# Tuning a nanobody against a deazaflavin-dependent oxidoreductase

The target is a bacterial deazaflavin-dependent oxidoreductase of the nitroreductase family.

Target sequence: MRMTNQTIHQHTGDDFCYLTTTGRVTGRPHEIEIWFALHENMLYMLSGGREKSDWVKNLQKNPQVRVRFGGETLQGHARIVTDEGEDALARRIVVAKYQPRGTDDLTEWGRTSLAVAVDMAG

Starting nanobody, numbered sequentially along the chain: QVQLQESGGGLVQPGGSLRLSCSASGSNFDDLKMGWYRQALGKQRELVANIFASGGTKYIDSVKGRFTISRDNAKNMVYLQMNSLKPEDTAVYFCNAVDLNRARWNGEDGYWGQGTQVTVSS

In silico complex, binder last:
């Protein structure tokens, strides 16, 4: 049974989601714990390592991903954000969510990271 | 997990230069925010400089223009070039690594090296 968009919005405040990508060499699933922000049907994440991060390389080869919130899992389609307005939104909402949770200044990380979107609506 | 090893400390006269190195082993160096902190005798540890995974940098005001942090991702190395050294720069210098995308800010974030002594003596 797939989780609906109503269901994912109850997870907006969660510290982490669990993103599963397909290993680009092995073909095996790889799950990571990662920061995220939700906006409408889109899940946004930032990569400080940009295109060099393993999870980014994986989703560039196979954009079909799974995202787990608590015990519930959804399928989604991942992409690197290229639209300037969407890019600014992604950076803003991720930084706004996590800046108050810790002591590090996230300004430079937010400016210099790569934004990734996952379309949870299919 | 990440293991960090500093080197390059020593005794230098005011106005001199030193280059600190930090080797990182264990995990995804490309994703890490790297930093140098210092602790003078009887004082609390303070940030000196950060370098983000994407290459962005931050410095405390007292070292701007004199110190340069850099990284070599191919070698898993971080450097701190220290020019125009002053007696006030005398401290133990520590390398630090944090994966910001997965930080919990519960005291378990990040990894620390053992430190390397820098002494600037007139």
């Amino acid at each position: 049974m797939r989780m609906t968009n109503q269901t994912i919005h109850q997870h907006t405040g969660d510290d982490f989601c669990y993103l599963t990508t397909t290993g680009r060499v092995t073909g095996r699933p790889h799950e990571i714990e990662i920061w995220f922000a939700l906006h409408e049907n889109m899940l946004y994440m930032l990569s400080g390592g940009r295109e060099k991060s393993d999870w980014v390389k994986n989703l560039q080869k196979n954009p079909q991903v799974r995202v787990r919130f608590g015990g519930e899992t959804l399928q989604g389609h991942a992409r690197i954000v290229t639209d300037e307005g969407e890019d600014a939104l992604a950076r803003r909402i991720v930084v706004a969510k996590y800046q108050p949770r810790g002591t590090d200044d996230l300004t430079e990380w937010g400016r210099t990271s790569l934004a990734v979107a996952v379309d949870m609506a299919g | 997990q990440v293991q960090l090893q500093e080197s390059g400390g020593g005794l230098v006269q005011p106005g001199g230069s030193l280059r600190l190195s930090c080797s990182a082993s264990g995990s995804n160096f490309d994703d890490l925010k790297m930093g140098w902190y210092r602790q003078a005798l009887g004082k609390q540890r303070e940030l000196v400089a950060n370098i983000f995974a994407s290459g962005g940098t931050k410095y405390i005001d007292s070292v701007k223009g004199r110190f340069t942090i850099s990284r070599d991702n191919a070698k898993n190395m971080v450097y701190l070039q220290m020019n125009s050294l002053k007696p006030e720069d005398t401290a133990v210098y520590f390398c630090n690594a944090v994966d910001l995308n997965r930080a919990r800010w519960n005291g378990e974030d990040g990894y620390w090296g053992q430190g390397t002594q820098v002494t600037v003596s007139s």

All structures and binding effects here are model predictions, and experiments might show otherwise.

## 1. N28H/K58R/N101Y

Binder N28 grazes target D54, and binder K58 forms a salt bridge with target D105. In CDR3, N101 rests on target I34, pairs backbones with W35 and hydrogen-bonds to the L46 backbone.

Together the replacements are predicted to be very harmful, and the starting design remains the incumbent. No reliable pose emerges. Tyrosine may crowd the site that asparagine occupies, but its effect cannot be separated from the other changes.

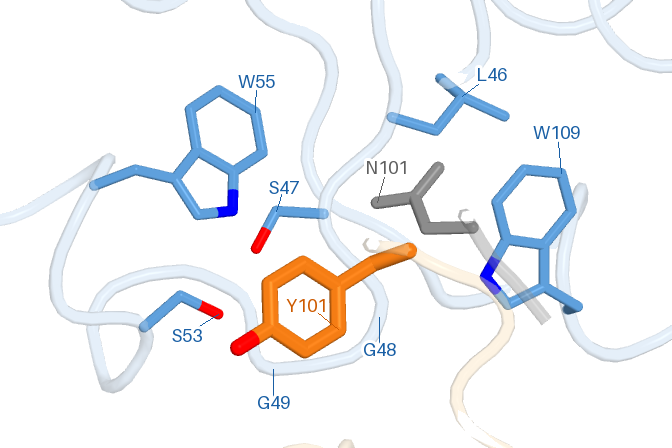
N101Y near target L46, G48 and W55, with the old side chain gray, the new one orange and target residues blue. Here and below, any dashes link polar atoms that lie close in one sampled model; the text follows the consensus of the predictions, so the two can differ.

## 2. D31E

In CDR1, binder D31 hydrogen-bonds to target S53. Lengthening it is predicted to be harmless but no improvement, so the incumbent stays.

Glutamate keeps the bond and adds packing against S53, while binder D30 loses touch with target K52. The gain and loss may cancel.

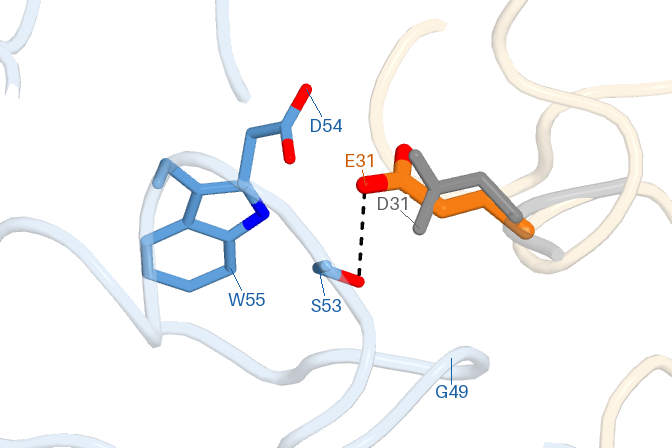
D31E beside target S53, D54 and W55.

## 3. R102Y

Binder R102, in CDR3, lies against target I32. Tyrosine here is predicted to diminish binding and is not kept.

The variant has no dependable pose, so contacts cannot explain the loss. Arginine's flexibility, or its positive charge near target E33, may matter.

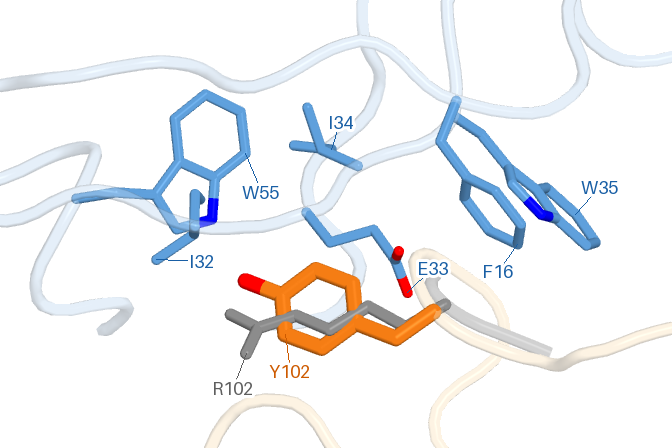
R102Y among target F16, I32, E33 and W35.

## 4. N101M

This variant changes only binder N101, the residue touching target I34, W35 and L46. The replacement is predicted to be harmful, and asparagine stays.

The model cannot place this binder with confidence. Methionine is longer and lacks the side-chain amide, which suggests that the site favors a compact hydrogen-bonding group.

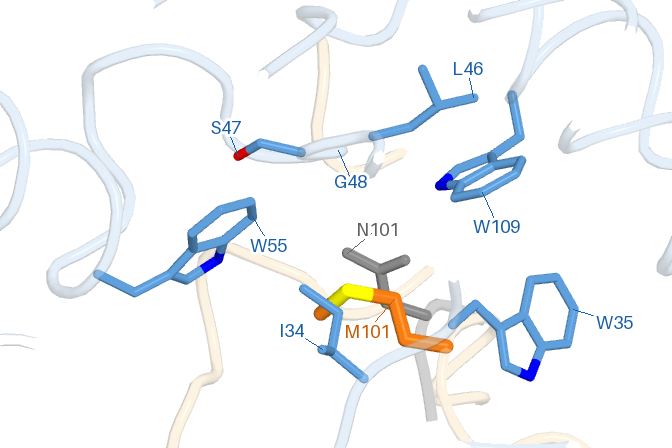
N101M near target I34, W35, L46 and W55.

## 5. L100R

Binder L100, in CDR3, nestles against target D104, L106 and W109. Arginine is predicted to diminish binding sharply and is discarded.

No convincing pose results. Although target D104 offers an opposite charge, the long arginine side chain may simply not fit beside W109.

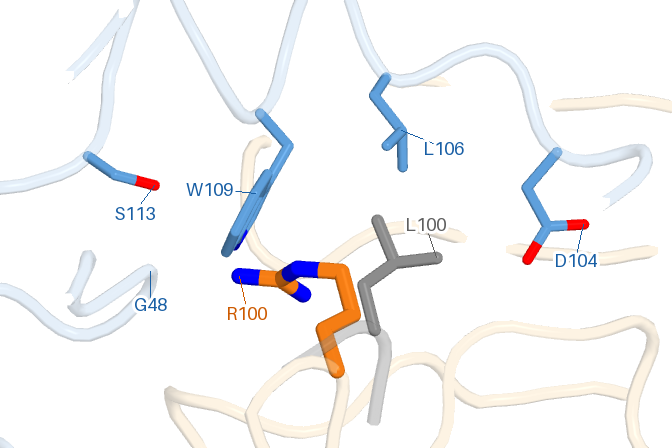
L100R near target D104, L106 and W109.

## 6. D30E/G56S

Binder D30 leans on target K52, while G56, in CDR2, has no lasting contact. The pair is predicted to boost binding greatly, and this variant becomes the incumbent.

Binder S56 now packs against target E108 and hydrogen-bonds to it, and binder A103 gains packing on target W35. Binder E30 sits near the like-charged target D54. A hydroxyl meeting a carboxylate is the likelier source of the gain, though neither replacement is tested alone.

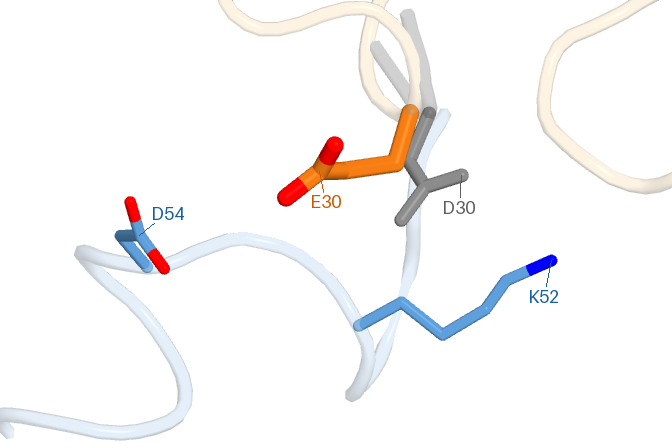
D30E beside target K52 and D54.

## 7. L100E/W105Y/N106T

Within CDR3, L100 touches target D104, L106 and W109, and W105 lies against target W35, Y98, R101 and G102. Binder N106 has no steady partner.

The combination is predicted to be very harmful, leaving the incumbent in place. The pose shifts, with binder E100 retaining only target W109 and binder Y105 touching target F16 instead of tryptophan's partners. Binder A103 loses its hold on target W35. The smaller ring at 105 may be responsible, but it is not isolated.

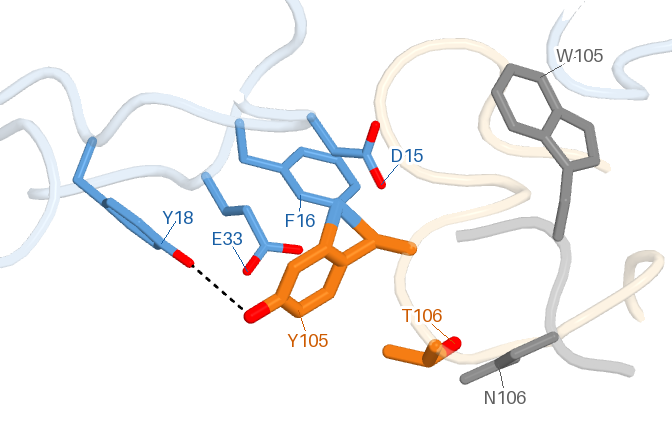
W105Y and N106T near target D15, F16 and E33, with the old binder laid onto the new pose.

## 8. A103P/R104G/W105Y

Binder A103 packs on target W35 and hydrogen-bonds to it through the backbone. Binder R104 touches target F16 and forms a salt bridge with E33, while binder W105 covers the patch around target W35 and R101.

A steep drop in binding is predicted, and the variant is set aside. Binder P103 still touches target W35, but G104 and Y105 make no lasting contact. W105Y recurs from variant 7, hinting that tyrosine cannot replace the broad indole surface.

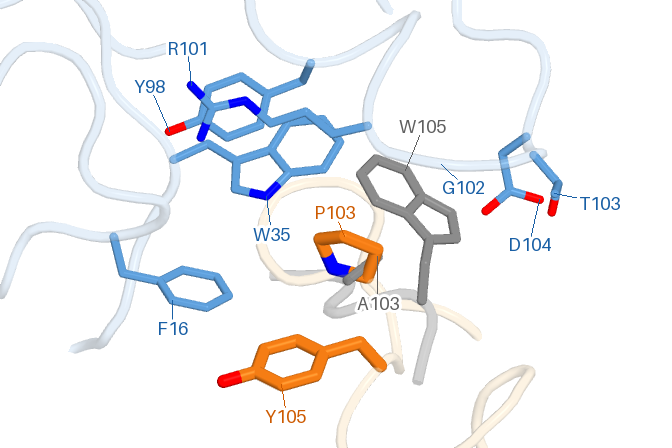
W105Y and A103P near target W35, Y98, R101 and G102.

## 9. D31S/N101F/A103F

Binder D31 bonds to target S53, N101 contacts target I34, W35, L46 and W109, and A103 sits on target W35. These replacements are predicted to be severely harmful, so none is retained.

The pose is too uncertain to read. Phenylalanines may overfill this stretch of CDR3, consistent with the earlier enlargements of N101, although D31S could also contribute.

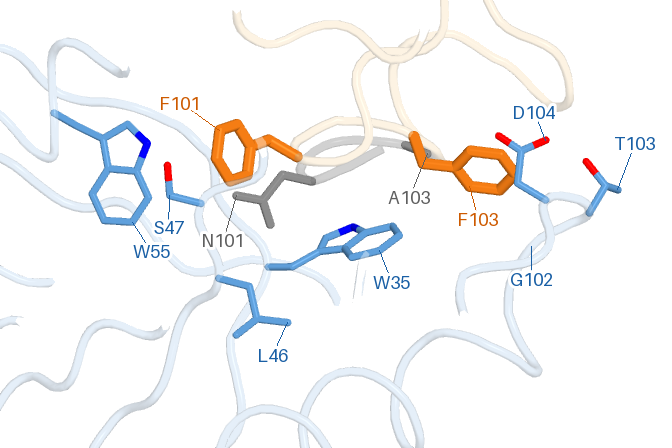
N101F and A103F near target W35, L46 and W55.

## 10. V98R/R102F/A103P

Binder V98 only brushes target D104. In the incumbent, R102 lightly touches target F16, I32, E33, W35 and W55, and A103 holds target W35.

The variant is predicted to diminish binding greatly and is dropped. Binder R98 gains a salt bridge with target D104, F102 lies on target E33, and P103 meets target F16 and W35 without alanine's backbone bond. The new salt bridge is not enough, perhaps because phenylalanine is a poor partner for the acidic E33.

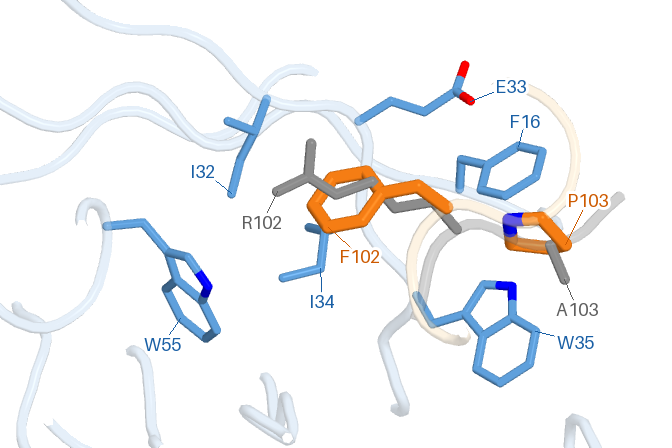
R102F and A103P near target F16, E33 and W35.

## 11. L100E/A103P/N106T

Binder L100 contacts target D104, L106 and W109, A103 bonds to and packs on target W35, and N106 has no stable contact. This set is predicted to be helpful, and all its replacements enter the incumbent.

In a shifted pose, binder E100 packs on target G48 and W109, with a backbone hydrogen bond to the latter. Binder P103 touches target W35 and W109, while T106 remains free. Binder N101 trades target L46 and W109 for packing and a hydrogen bond with W55. Binder R102 gains target F16, and R104 loses its salt bridge.

Proline may stiffen the loop in a useful shape. Variant 7 differs only in carrying W105Y instead of A103P, so keeping tryptophan, adding proline or both account for the contrast.

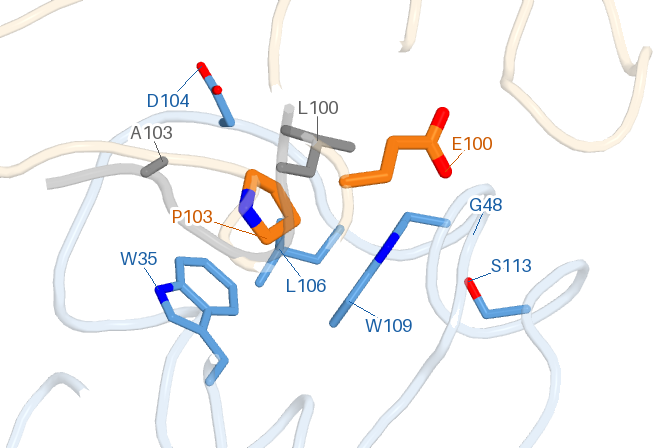
L100E and A103P near target W35, G48 and W109.

## 12. S54D/R104S

In CDR2, binder S54 pairs backbones with target G48, while binder R104 now rests on target W35. The replacements are predicted to be very harmful, and the incumbent stands.

The pose moves as binder D54 engages target K52 and forms a salt bridge with K57. Binder S104 makes a backbone hydrogen bond with target D104, and binder E100 pairs with target G48. However, binder E30, F52 and A53 lose target K52, E108 and G48, respectively. The added acid may draw CDR2 out of position.

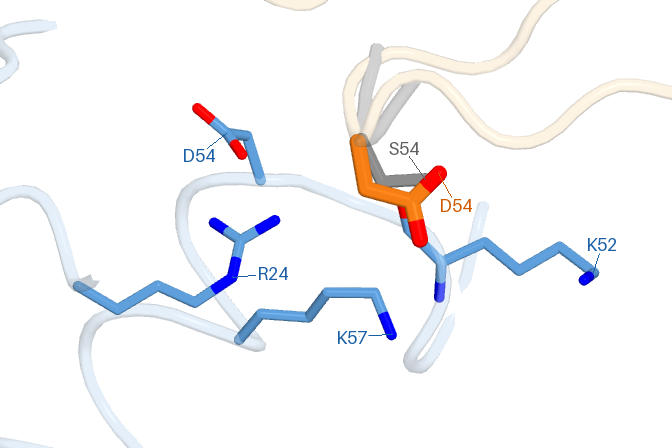
S54D near target K52, D54 and K57, with the old binder laid onto the new pose.

## 13. R104G

Binder R104 packs on target W35. Removing its side chain is predicted to boost binding, giving a new incumbent.

Glycine scarcely touches W35, but neighboring binder W105 gains packing on target D15 and R101 and a backbone bond with target T103. The extra room or flexibility probably lets tryptophan settle. This also strengthens the suspicion that W105Y spoiled variant 8.

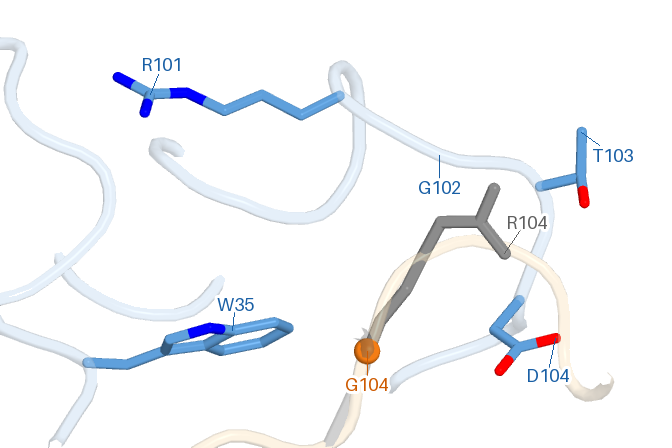
R104G near target W35, R101 and T103.

## 14. A53E/G107R

Binder A53, in CDR2, sits against target G48, and G107, in CDR3, grazes target D104. The pair is predicted to diminish binding severely and is not adopted.

No trustworthy pose is found. Both replacements put large charged groups where tiny residues stood, so either could obstruct a close approach.

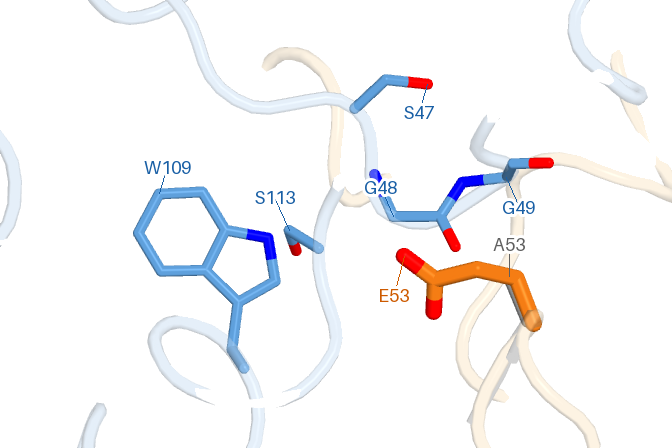
A53E near target S47, G48 and G49, with the variant laid onto the earlier design's pose.

## 15. S56E

Binder S56 packs against and hydrogen-bonds to target E108. Glutamate is predicted to be very harmful, so serine stays.

The hydrogen bond gives way to neighboring negative charges, and binder F52 loses target E108 and W109. Binder E30 also moves from target K52 toward S53 and D54. Repulsion from E108 probably unseats CDR2.

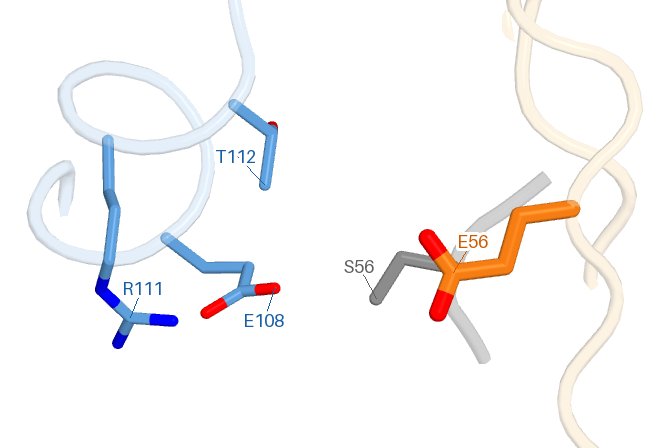
S56E beside target E108, R111 and T112.

## 16. E100I/R102Y/G107H

Binder E100 contacts target G48 and W109, while R102 packs on target F16, E33 and W35 and forms a salt bridge with E33. Binder G107 skims target D104.

The variant is predicted to diminish binding markedly, and the incumbent survives. Binder I100 keeps target G48 and the backbone bond to W109, but not the packing on that ring. Binder Y102 offers target E33 only a neutral hydrogen bond, and H107 finds no partner. Binder F52, A53 and N101 also lose packing. The missing salt bridge may contribute, though blame cannot be assigned.

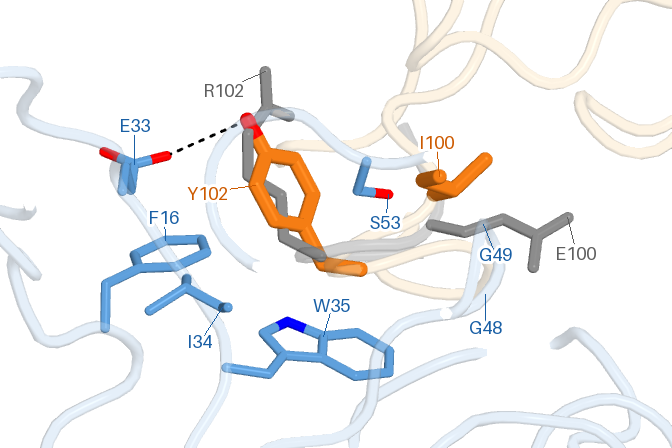
R102Y and E100I near target F16, E33, W35 and G48.

## What the predictions favor

The best design is variant 13, carrying D30E/G56S/L100E/A103P/R104G/N106T. It is predicted to bind far better than the start, with a confidently modelled interface.

Final sequence: QVQLQESGGGLVQPGGSLRLSCSASGSNFEDLKMGWYRQALGKQRELVANIFASGSTKYIDSVKGRFTISRDNAKNMVYLQMNSLKPEDTAVYFCNAVDENRPGWTGEDGYWGQGTQVTVSS

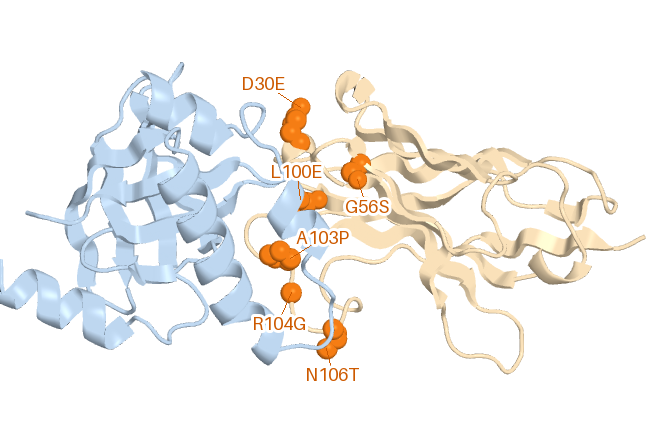
The final complex, with the target pale blue, the binder pale orange and side chains that differ from the start as orange spheres.

The predictions favor a CDR3 fitted around target W35 and W109. Binder 101 suits a compact amide that reaches target W55, 102 an arginine facing target E33, and 105 a tryptophan, helped by glycine at 104. Glutamate at 100 and proline at 103 work in combination, though their separate contributions are unknown.

In CDR2, the favored pattern is aromatic F52 against target E108 and W109, small A53 against target G48, and a neutral hydroxyl at 56 for target E108. In CDR1, either acid at 31 serves target S53.

The models disfavor an acid at binder 56, arginine at 100, larger side chains at 101 and aromatics at 102. Less certainly, they disfavor acids at 53 or 54 and tyrosine at 105. A new salt bridge is a poor bargain when it comes with the loss of established packing.